Side-chain changes in a nanobody directed at a bacterial recombinase domain-containing protein

The nanobody covers a largely helical surface of its target, a bacterial recombinase domain-containing protein. The patch combines acidic side chains, an exposed tyrosine, several nonpolar residues and a short loop with a lysine just beyond it. All structures and binding outcomes described here are computed predictions, not measurements.

Target sequence: MNPNSEQKRIAFGYNRNCKNEIVIHPGQAAAVKLIFDYYLEGCSMAKIKDNLEGMRIPSPLNGEKWSKQTLANILSNPHYLGDELYPTIVSEEQYKLAQAKKREHIGRNGKTKKANSLENES

Starting nanobody: QVQLQESGGGLVQPGGSLRLSCSASGSTFPPPAMGWYRQALGKQRELVANITSKGSTLYIDSVKGRFTISRDNAKNMVYLQMNSLKPEDTAVYFCNAIDFSRGRRPREYDYWGQGTQVTVSS

Modelled complex:
């Protein structure tokens, strides 16, 4: 393992203990689970972002702001399935459903834009 | 359109317990997320606890181990069991829900209750 490049890249949801083992960060892992649940229930990336910021959940950069790219990265990160080093945070079923939903969302983007512009009357 | 109604607030001595309830009416689908926020006099509203329709929970650090959020999706209810109450828990507690309009023009909505007062004093 390259210690210079790997020690600083811990996925959101995890921490290192005093033995340098990767363990679950309970607060961040709760946020990861919430992000997957919101996404699978149909919340848009914009809504997930706004909700996390309204709840004042720190982003991976310990900031008050989340980005849609950070949410997309979390939803695609296979570390949450768990492996030899990373404890499991989300189930294989949730992960697979999230990937499938991502493909479906890409196919629908063009039609959603037009519908939204027509709904801006009071 | 979802309407939220809180109940269960009141005056309690330090170390005491209260159970808050929130009913959601007007939704035929369990809201993807429900939660409790609180606002103390002179302070900004802050998250206390959140729970998704799948049962994933998130708590702020100051209430972990003392508060428990739960929900009954069949009844569209969310509960907050508050144990070991402290004077700093004094606040108006607001129920929150995220839900969606269904049909041709789906939209995401945040709903808030009117709040219930919790006062912890000797």
């Amino acid at each position: 393992m390259n210690p210079n490049s790997e020690q600083k890249r811990i996925a959101f949801g995890y921490n290192r203990n005093c033995k340098n083992e990767i363990v679950i960060h309970p607060g961040q892992a709760a946020a990861v689970k919430l992000i997957f649940d919101y996404y699978l229930e149909g919340c848009s990336m914009a809504k997930i972002k706004d909700n996390l910021e309204g709840m004042r959940i720190p982003s991976p950069l310990n900031g008050e702001k989340w980005s849609k790219q950070t949410l997309a990265n979390i939803l695609s990160n296979p570390h949450y399935l768990g492996d030899e080093l990373y404890p499991t945070i989300v189930s294989e079923e949730q992960y697979k459903l999230a990937q499938a939903k991502k493909r479906e969302h890409i196919g629908r983007n063009g039609k959603t834009k037009k519908a939204n512009s027509l709904e801006n009357e009071s | 359109q979802v309407q939220l109604q809180e109940s269960g607030g009141g005056l309690v001595q330090p170390g005491g317990s209260l159970r808050l309830s929130c009913s959601a009416s007007g939704s035929t689908f369990p809201p993807p997320a429900m939660g409790w926020y609180r606002q103390a006099l002179g302070k900004q509203r802050e998250l206390v606890a959140n729970i998704t329709s799948k049962g994933s929970t998130l708590y702020i650090d100051s209430v972990k181990g003392r508060f428990t959020i739960s929900r009954d999706n069949a009844k569209n209810m969310v509960y907050l069991q508050m144990n070991s109450l402290k004077p700093e828990d004094t606040a108006v507690y607001f129920c929150n829900a995220i839900d969606f309009s269904r049909g041709r023009r789906p939209r995401e909505y945040d709903y808030w209750g009117q709040g219930t007062q919790v006062t912890v004093s000797s």

Numbering runs sequentially along each chain and follows no antibody scheme. At the start, the binder's CDR2 loop lies across target Leu34, Asp37, Tyr38 and Glu41, CDR1 meets Tyr38 and Glu41, and CDR3 reaches target Gly42, Cys43, Ser44 and Lys47. Every change is to the binder, and each candidate is built from and compared with the best design so far, the incumbent.

The first candidate has leucine in place of Lys54, which rests against target Asp37, and asparagine in place of Asp99, a CDR3 residue without lasting target contact. The predicted gain is large, and both changes pass into the incumbent. Leu54 touches target Asp37 and Glu41, binder Pro32 gains target Cys43, and Asn99 stays unengaged. Leucine may fit the carbon portions of the acidic side chains, although the effects of the two changes cannot be separated.

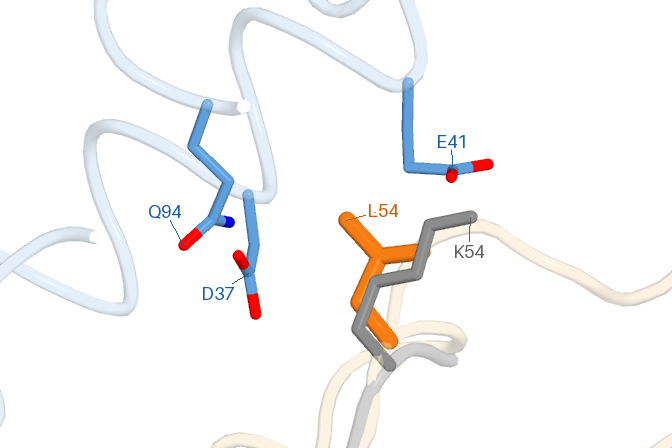
Leucine (orange) in place of Lys54 (gray), with target Asp37, Glu41 and Gln94 in blue. Each close-up shows one of several predicted models, with close polar atoms joined by dashes; some don't hold up in repeat predictions, and the text doesn't count them.

Next comes isoleucine in place of Thr52, which sits against target Leu34, Asp37 and Tyr38 and hydrogen-bonds to Asp37. Predicted affinity is far lower, and no reliable binding arrangement emerges. Isoleucine is branched like threonine but larger and without a hydroxyl, so it probably leaves the aspartate crowded and short of a partner.

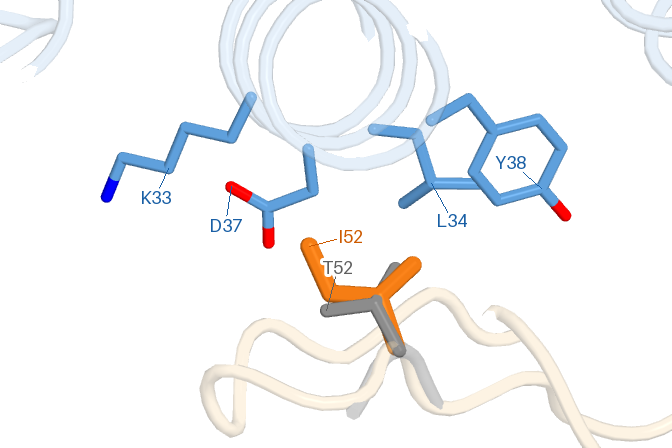
Isoleucine in place of Thr52, overlaid on the incumbent's pose, with target Leu34, Asp37 and Tyr38.

Asparagine in place of Leu54 alters the CDR2 residue lying on target Asp37 and Glu41. This candidate is far inferior by the score and cannot be placed with confidence. Because the two side chains are similar in size, leucine's nonpolar character seems to matter.

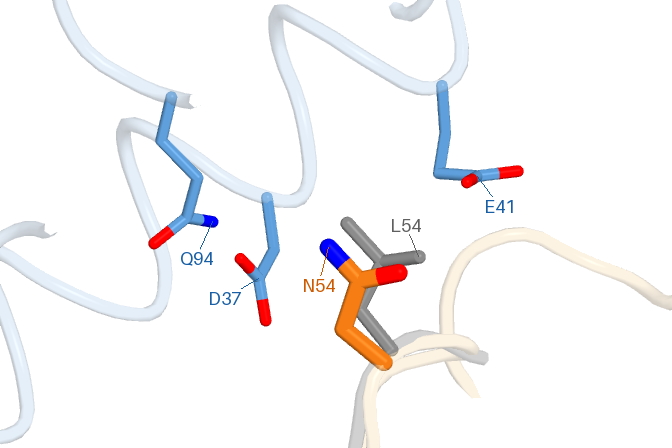
Asparagine in place of Leu54, overlaid on the incumbent's pose, with target Asp37, Glu41 and Gln94.

Binder Ser56, also in CDR2, touches target Lys33 and hydrogen-bonds to Asp37. Threonine in place of Ser56 brings a large predicted loss, with the complex left uncertain. The hydroxyl survives this change, which suggests that the added methyl group is hard to accommodate.

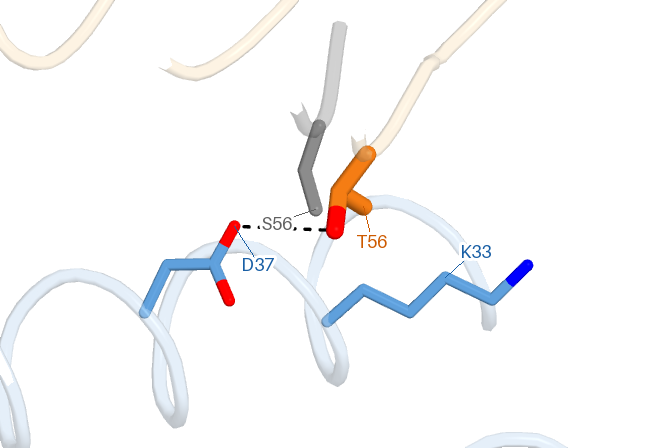
Threonine in place of Ser56, beside target Lys33 and Asp37.

Glutamine in place of Ser56 acts on the same contacts with target Lys33 and Asp37. Predicted affinity is much lower, and the docking is unreliable. Glutamine can donate hydrogen bonds, but its length probably carries the donor beyond the spot that serine reaches.

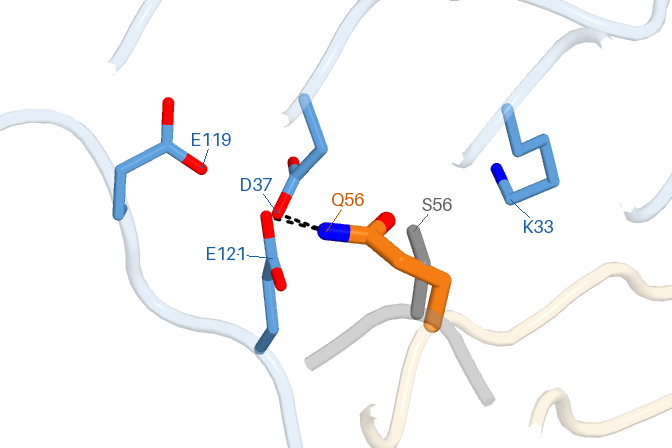
Glutamine in place of Ser56, with target Lys33, Asp37, Glu119 and Glu121.

Another candidate combines aspartate in place of Leu54, the neighbor of target Asp37 and Glu41, with phenylalanine in place of Tyr109, which only grazes target Lys47. It is far inferior by the score and has no dependable pose. Repulsion between Asp54 and the target's acids is plausible, though the CDR3 change may also contribute.

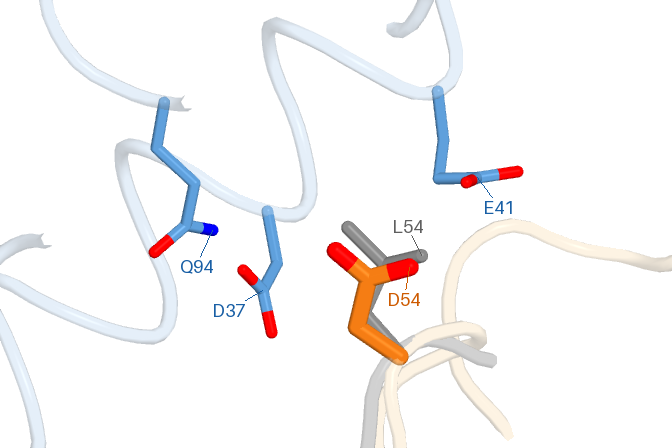
Aspartate in place of Leu54, superimposed on the incumbent's pose, with target Asp37, Glu41 and Gln94.

In CDR3, glutamine in place of Phe100 accompanies glutamate in place of Asp110. The phenylalanine covers target Gly42 and Cys43, and the aspartate forms a salt bridge with target Lys47. A large predicted loss follows, without a trustworthy set of new contacts. Losing a flat ring against the loop, lengthening the acid, or both could be responsible.

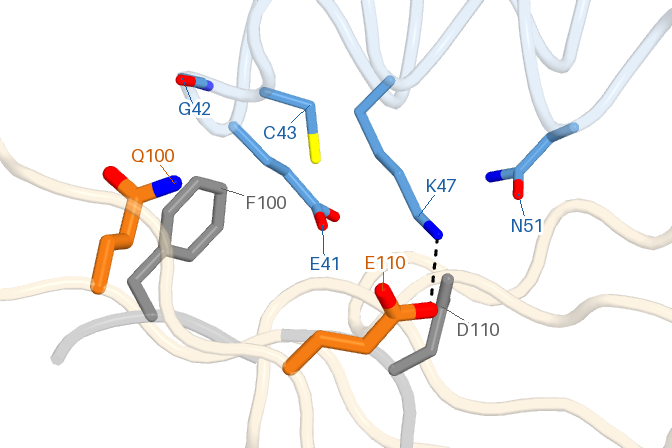
Glutamine in place of Phe100 and glutamate in place of Asp110, with target Gly42, Cys43 and Lys47.

Arginine in place of Thr52 replaces the residue tucked against target Leu34 and Tyr38 and bonded to Asp37. Predicted affinity is far lower, and the binder finds no convincing position. Although its charge complements the aspartate, arginine is probably too bulky for this site.

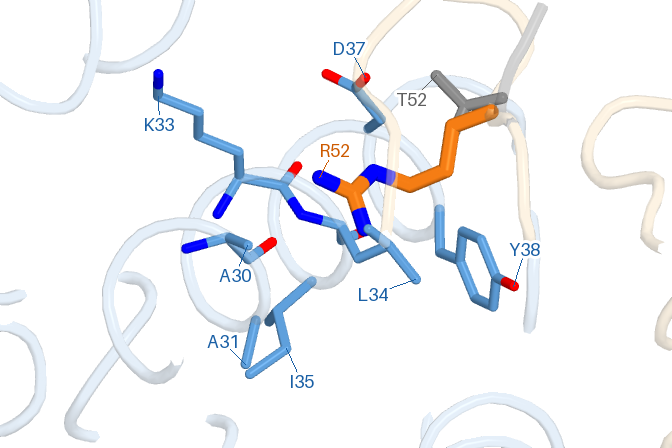
Arginine in place of Thr52, overlaid on the incumbent's pose, with target Lys33, Leu34, Asp37 and Tyr38.

In CDR1, serine in place of Ala33 modifies a small residue resting on target Tyr38. The result is a predicted gain, and this candidate becomes the incumbent. Ser33 keeps the contact and adds a hydrogen bond to the tyrosine. Elsewhere, binder Asn50, Leu58 and Glu108 pick up contacts with target Leu34, Ala31 and Cys43, respectively. The hydroxyl appears to offer a polar partner at little cost in space, perhaps seating the interface more closely.

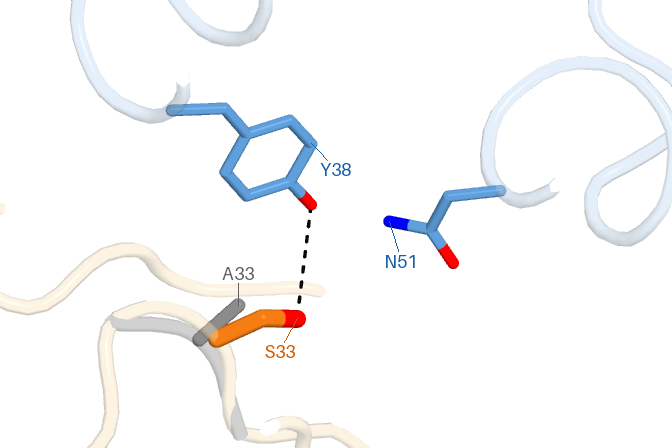
Serine in place of Ala33, with target Tyr38 and Asn51.

On this background, threonine in place of Ser56 is paired with asparagine in place of Asp110. The serine engages target Lys33 and Asp37, and the aspartate pairs with target Lys47. The candidate is far inferior by the score. In a shifted pose, Thr56 retains serine's contacts, but Asn110 has no lasting partner, and binder Asn50, Leu58 and Ile98 lose their respective contacts with target Leu34, Ala31 and Lys47. The missing salt bridge may matter, but threonine alone was already costly in the earlier background.

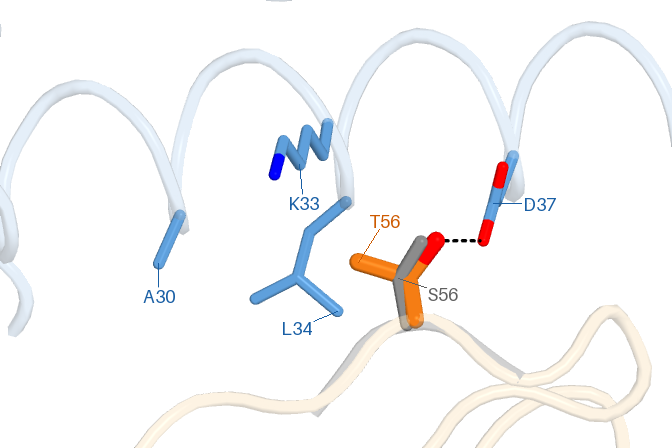
Threonine in place of Ser56, with target Ala30, Lys33, Leu34 and Asp37.

The next candidate carries aspartate in place of Ser53, which hydrogen-bonds to target Glu41, and arginine in place of Leu58, which nestles among target Ala30, Ala31, Leu34 and Ile57. The predicted loss is large, and the binding geometry is unresolved. Either change could explain it, since one sets an acid beside an acid and the other brings charge into a nonpolar patch.

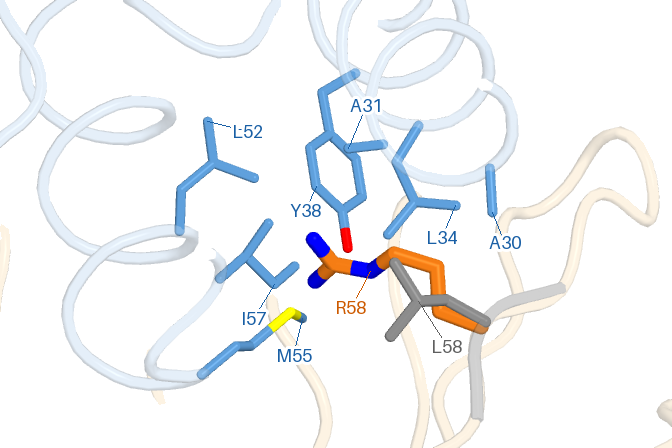
Arginine in place of Leu58, overlaid on the incumbent's pose, with target Ala30, Ala31, Leu34 and Ile57.

Tyrosine in place of Phe100 adds a hydroxyl to the ring over target Gly42 and Cys43. Predicted affinity is lower. Tyr100 keeps target Cys43 and hydrogen-bonds to the backbone of Glu41, but it leaves Gly42, and binder Glu108 loses its contact with Cys43. The new bond apparently fails to repay the disturbed packing.

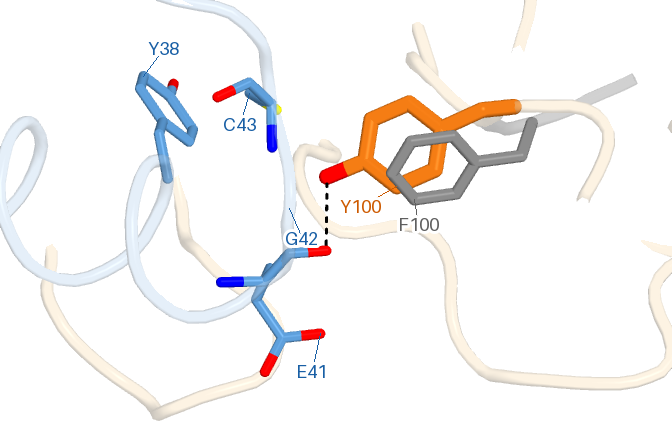
Tyrosine in place of Phe100, with target Tyr38, Glu41, Gly42 and Cys43.

Proline in place of Ser56 puts a ring where the serine meets target Lys33 and bonds to Asp37. By the score, this candidate is far inferior. The binder adopts a different pose, with Pro56 against target Lys33 and Leu34 and no bond to Asp37. Proline has neither a hydroxyl nor a backbone NH to donate, and it may also reshape the loop.

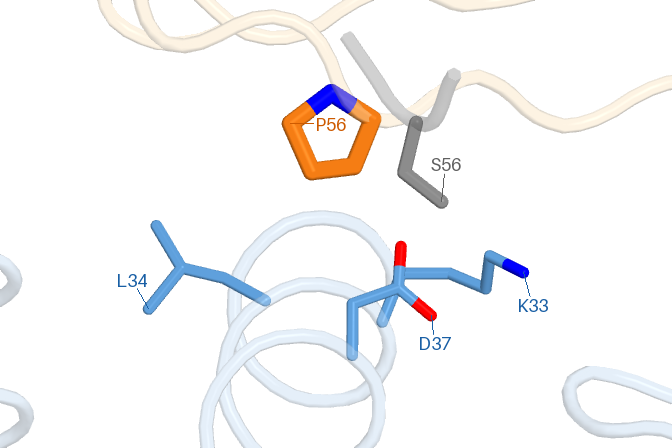
Proline in place of Ser56, with target Lys33, Leu34 and Asp37.

Tyrosine in place of Leu54 comes together with arginine in place of Glu108. The leucine lies on target Asp37 and Glu41, while the CDR3 glutamate touches target Cys43 and Lys47 and hydrogen-bonds to the backbone and side chain of Ser44. There is a large predicted loss, and no pose can be trusted. Arginine cannot accept hydrogen bonds as glutamate does and may repel the lysine, but the tyrosine's bulk could also be involved.

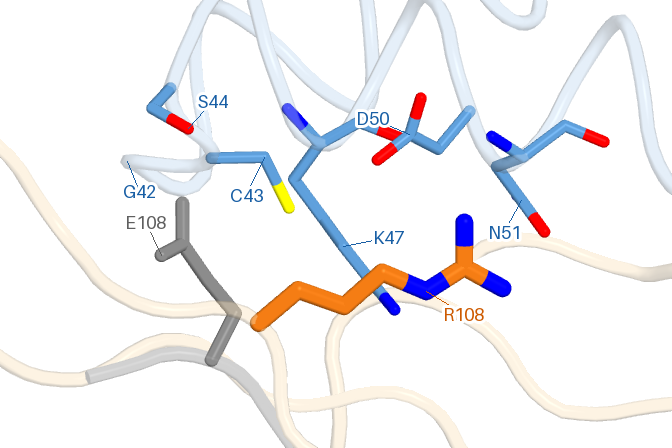
Arginine in place of Glu108, superimposed on the incumbent's pose, with target Cys43, Ser44 and Lys47.

Isoleucine in place of Ser33 exchanges the CDR1 residue that touches and hydrogen-bonds to target Tyr38. Predicted affinity is much lower, with the binder's placement in doubt. Since alanine is accommodated without a hydroxyl, crowding is a likelier cause than the lost bond alone.

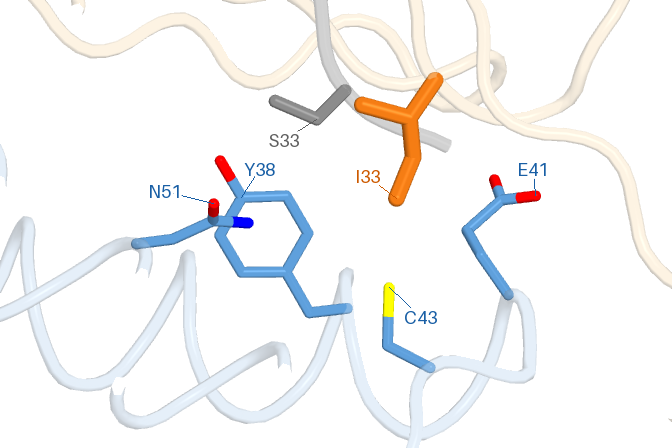
Isoleucine in place of Ser33, with target Tyr38, Glu41, Cys43 and Asn51.

Another pairing is phenylalanine in place of Asn50 and glutamine in place of Asp110. The CDR2 asparagine contacts target Leu34 and Met55 and bonds to Tyr38, and the aspartate bridges to target Lys47. The candidate proves far inferior by the score. The pose moves, leaving Phe50 against target Tyr38 and Met55 and Gln110 just brushing target Asn51. Binder Ser33 switches its hydrogen bond from target Tyr38 to Glu41, and binder Pro32 parts from Glu41 and Cys43. New contacts, from the binder's Ser53 backbone to target Glu41 and from its Phe100 to target Tyr38, seem not to offset the lost tyrosine bonds and salt bridge. Neither change can be singled out.

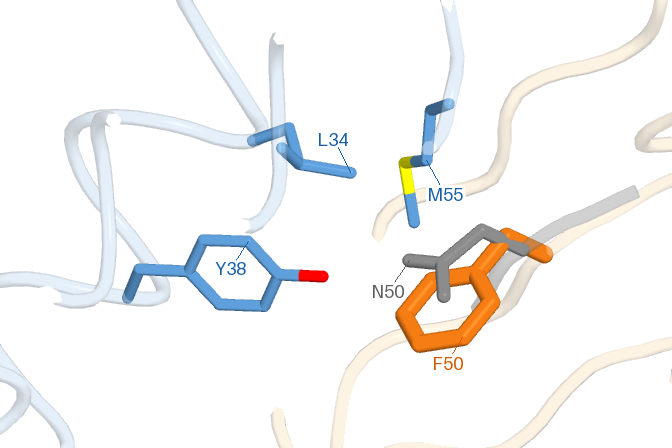
Phenylalanine in place of Asn50, with target Leu34, Tyr38 and Met55.

Glycine in place of Ser56, the partner of target Lys33 and Asp37, is combined with lysine in place of Glu108, which holds target Cys43, Ser44 and Lys47. The predicted loss is large. Gly56 bonds to target Asp37 through its backbone, while Lys108 abandons the loop for the backbone of target Asp50. The backbones of binder Ser53 and Leu54 gain bonds to target Glu41, and binder Phe100 reaches Lys47, but binder Pro32, Asn50 and Ile98 lose target Glu41, Leu34 and Lys47, respectively. Charge reversal and a more flexible CDR2 are both possible causes.

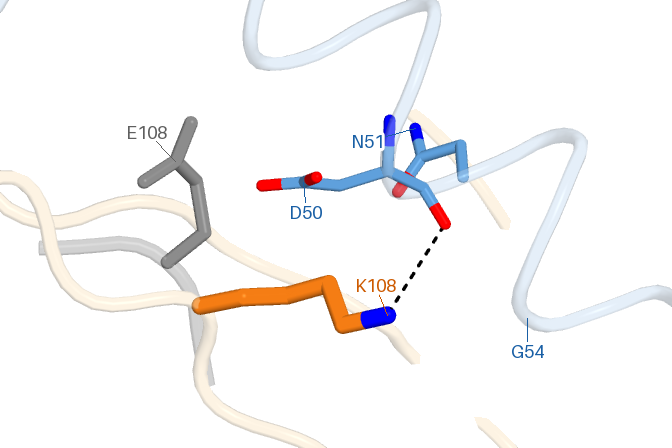
Lysine in place of Glu108, with the incumbent overlaid on the new pose beside target Asp50, Asn51 and Gly54.

The best design overall has serine in place of Ala33, leucine in place of Lys54 and asparagine in place of Asp99. It is far superior to the start by the score. Its interface is confidently predicted and extends to the binder's framework, where Leu47 rests on target Met55 and Gln44 hydrogen-bonds to target Arg56.

Final nanobody: QVQLQESGGGLVQPGGSLRLSCSASGSTFPPPSMGWYRQALGKQRELVANITSLGSTLYIDSVKGRFTISRDNAKNMVYLQMNSLKPEDTAVYFCNAINFSRGRRPREYDYWGQGTQVTVSS

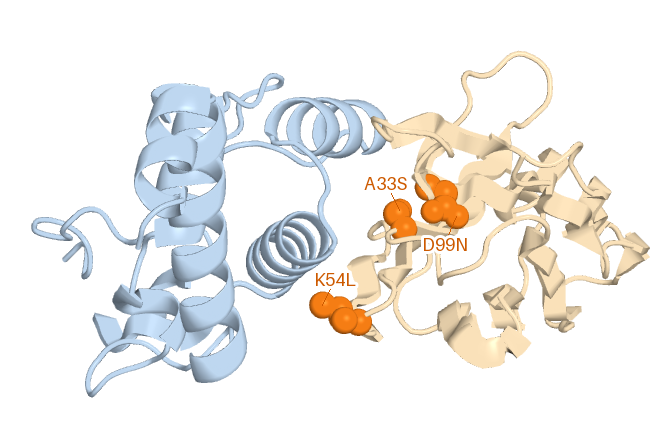
The final complex, with the target pale blue, the binder pale orange and side chains that differ from the start as orange spheres.

Against this target, the predictions favor small hydroxyl-bearing side chains along the acidic helix: binder Thr52 and Ser56 for target Asp37, and binder Ser33 for target Tyr38. They also prefer nonpolar leucine to asparagine at binder position 54, and phenylalanine to tyrosine at position 100, over target Gly42 and Cys43. Each of these preferences rests on single changes.

The support for other positions comes from modelled contacts and paired changes, and is less certain. It favors polar Asn50 and Ser53 in the binder for target Tyr38 and Glu41, nonpolar Leu58 for the patch around target Leu34, and acidic Glu108 and Asp110 facing target Ser44 and Lys47. The predictions argue against bulk at binder positions 33, 52 and 56 and, more tentatively, against acids beside the target's acids, charge in its nonpolar patch and a positive side chain at binder position 108. An added hydrogen bond appears to help when the surrounding packing is preserved.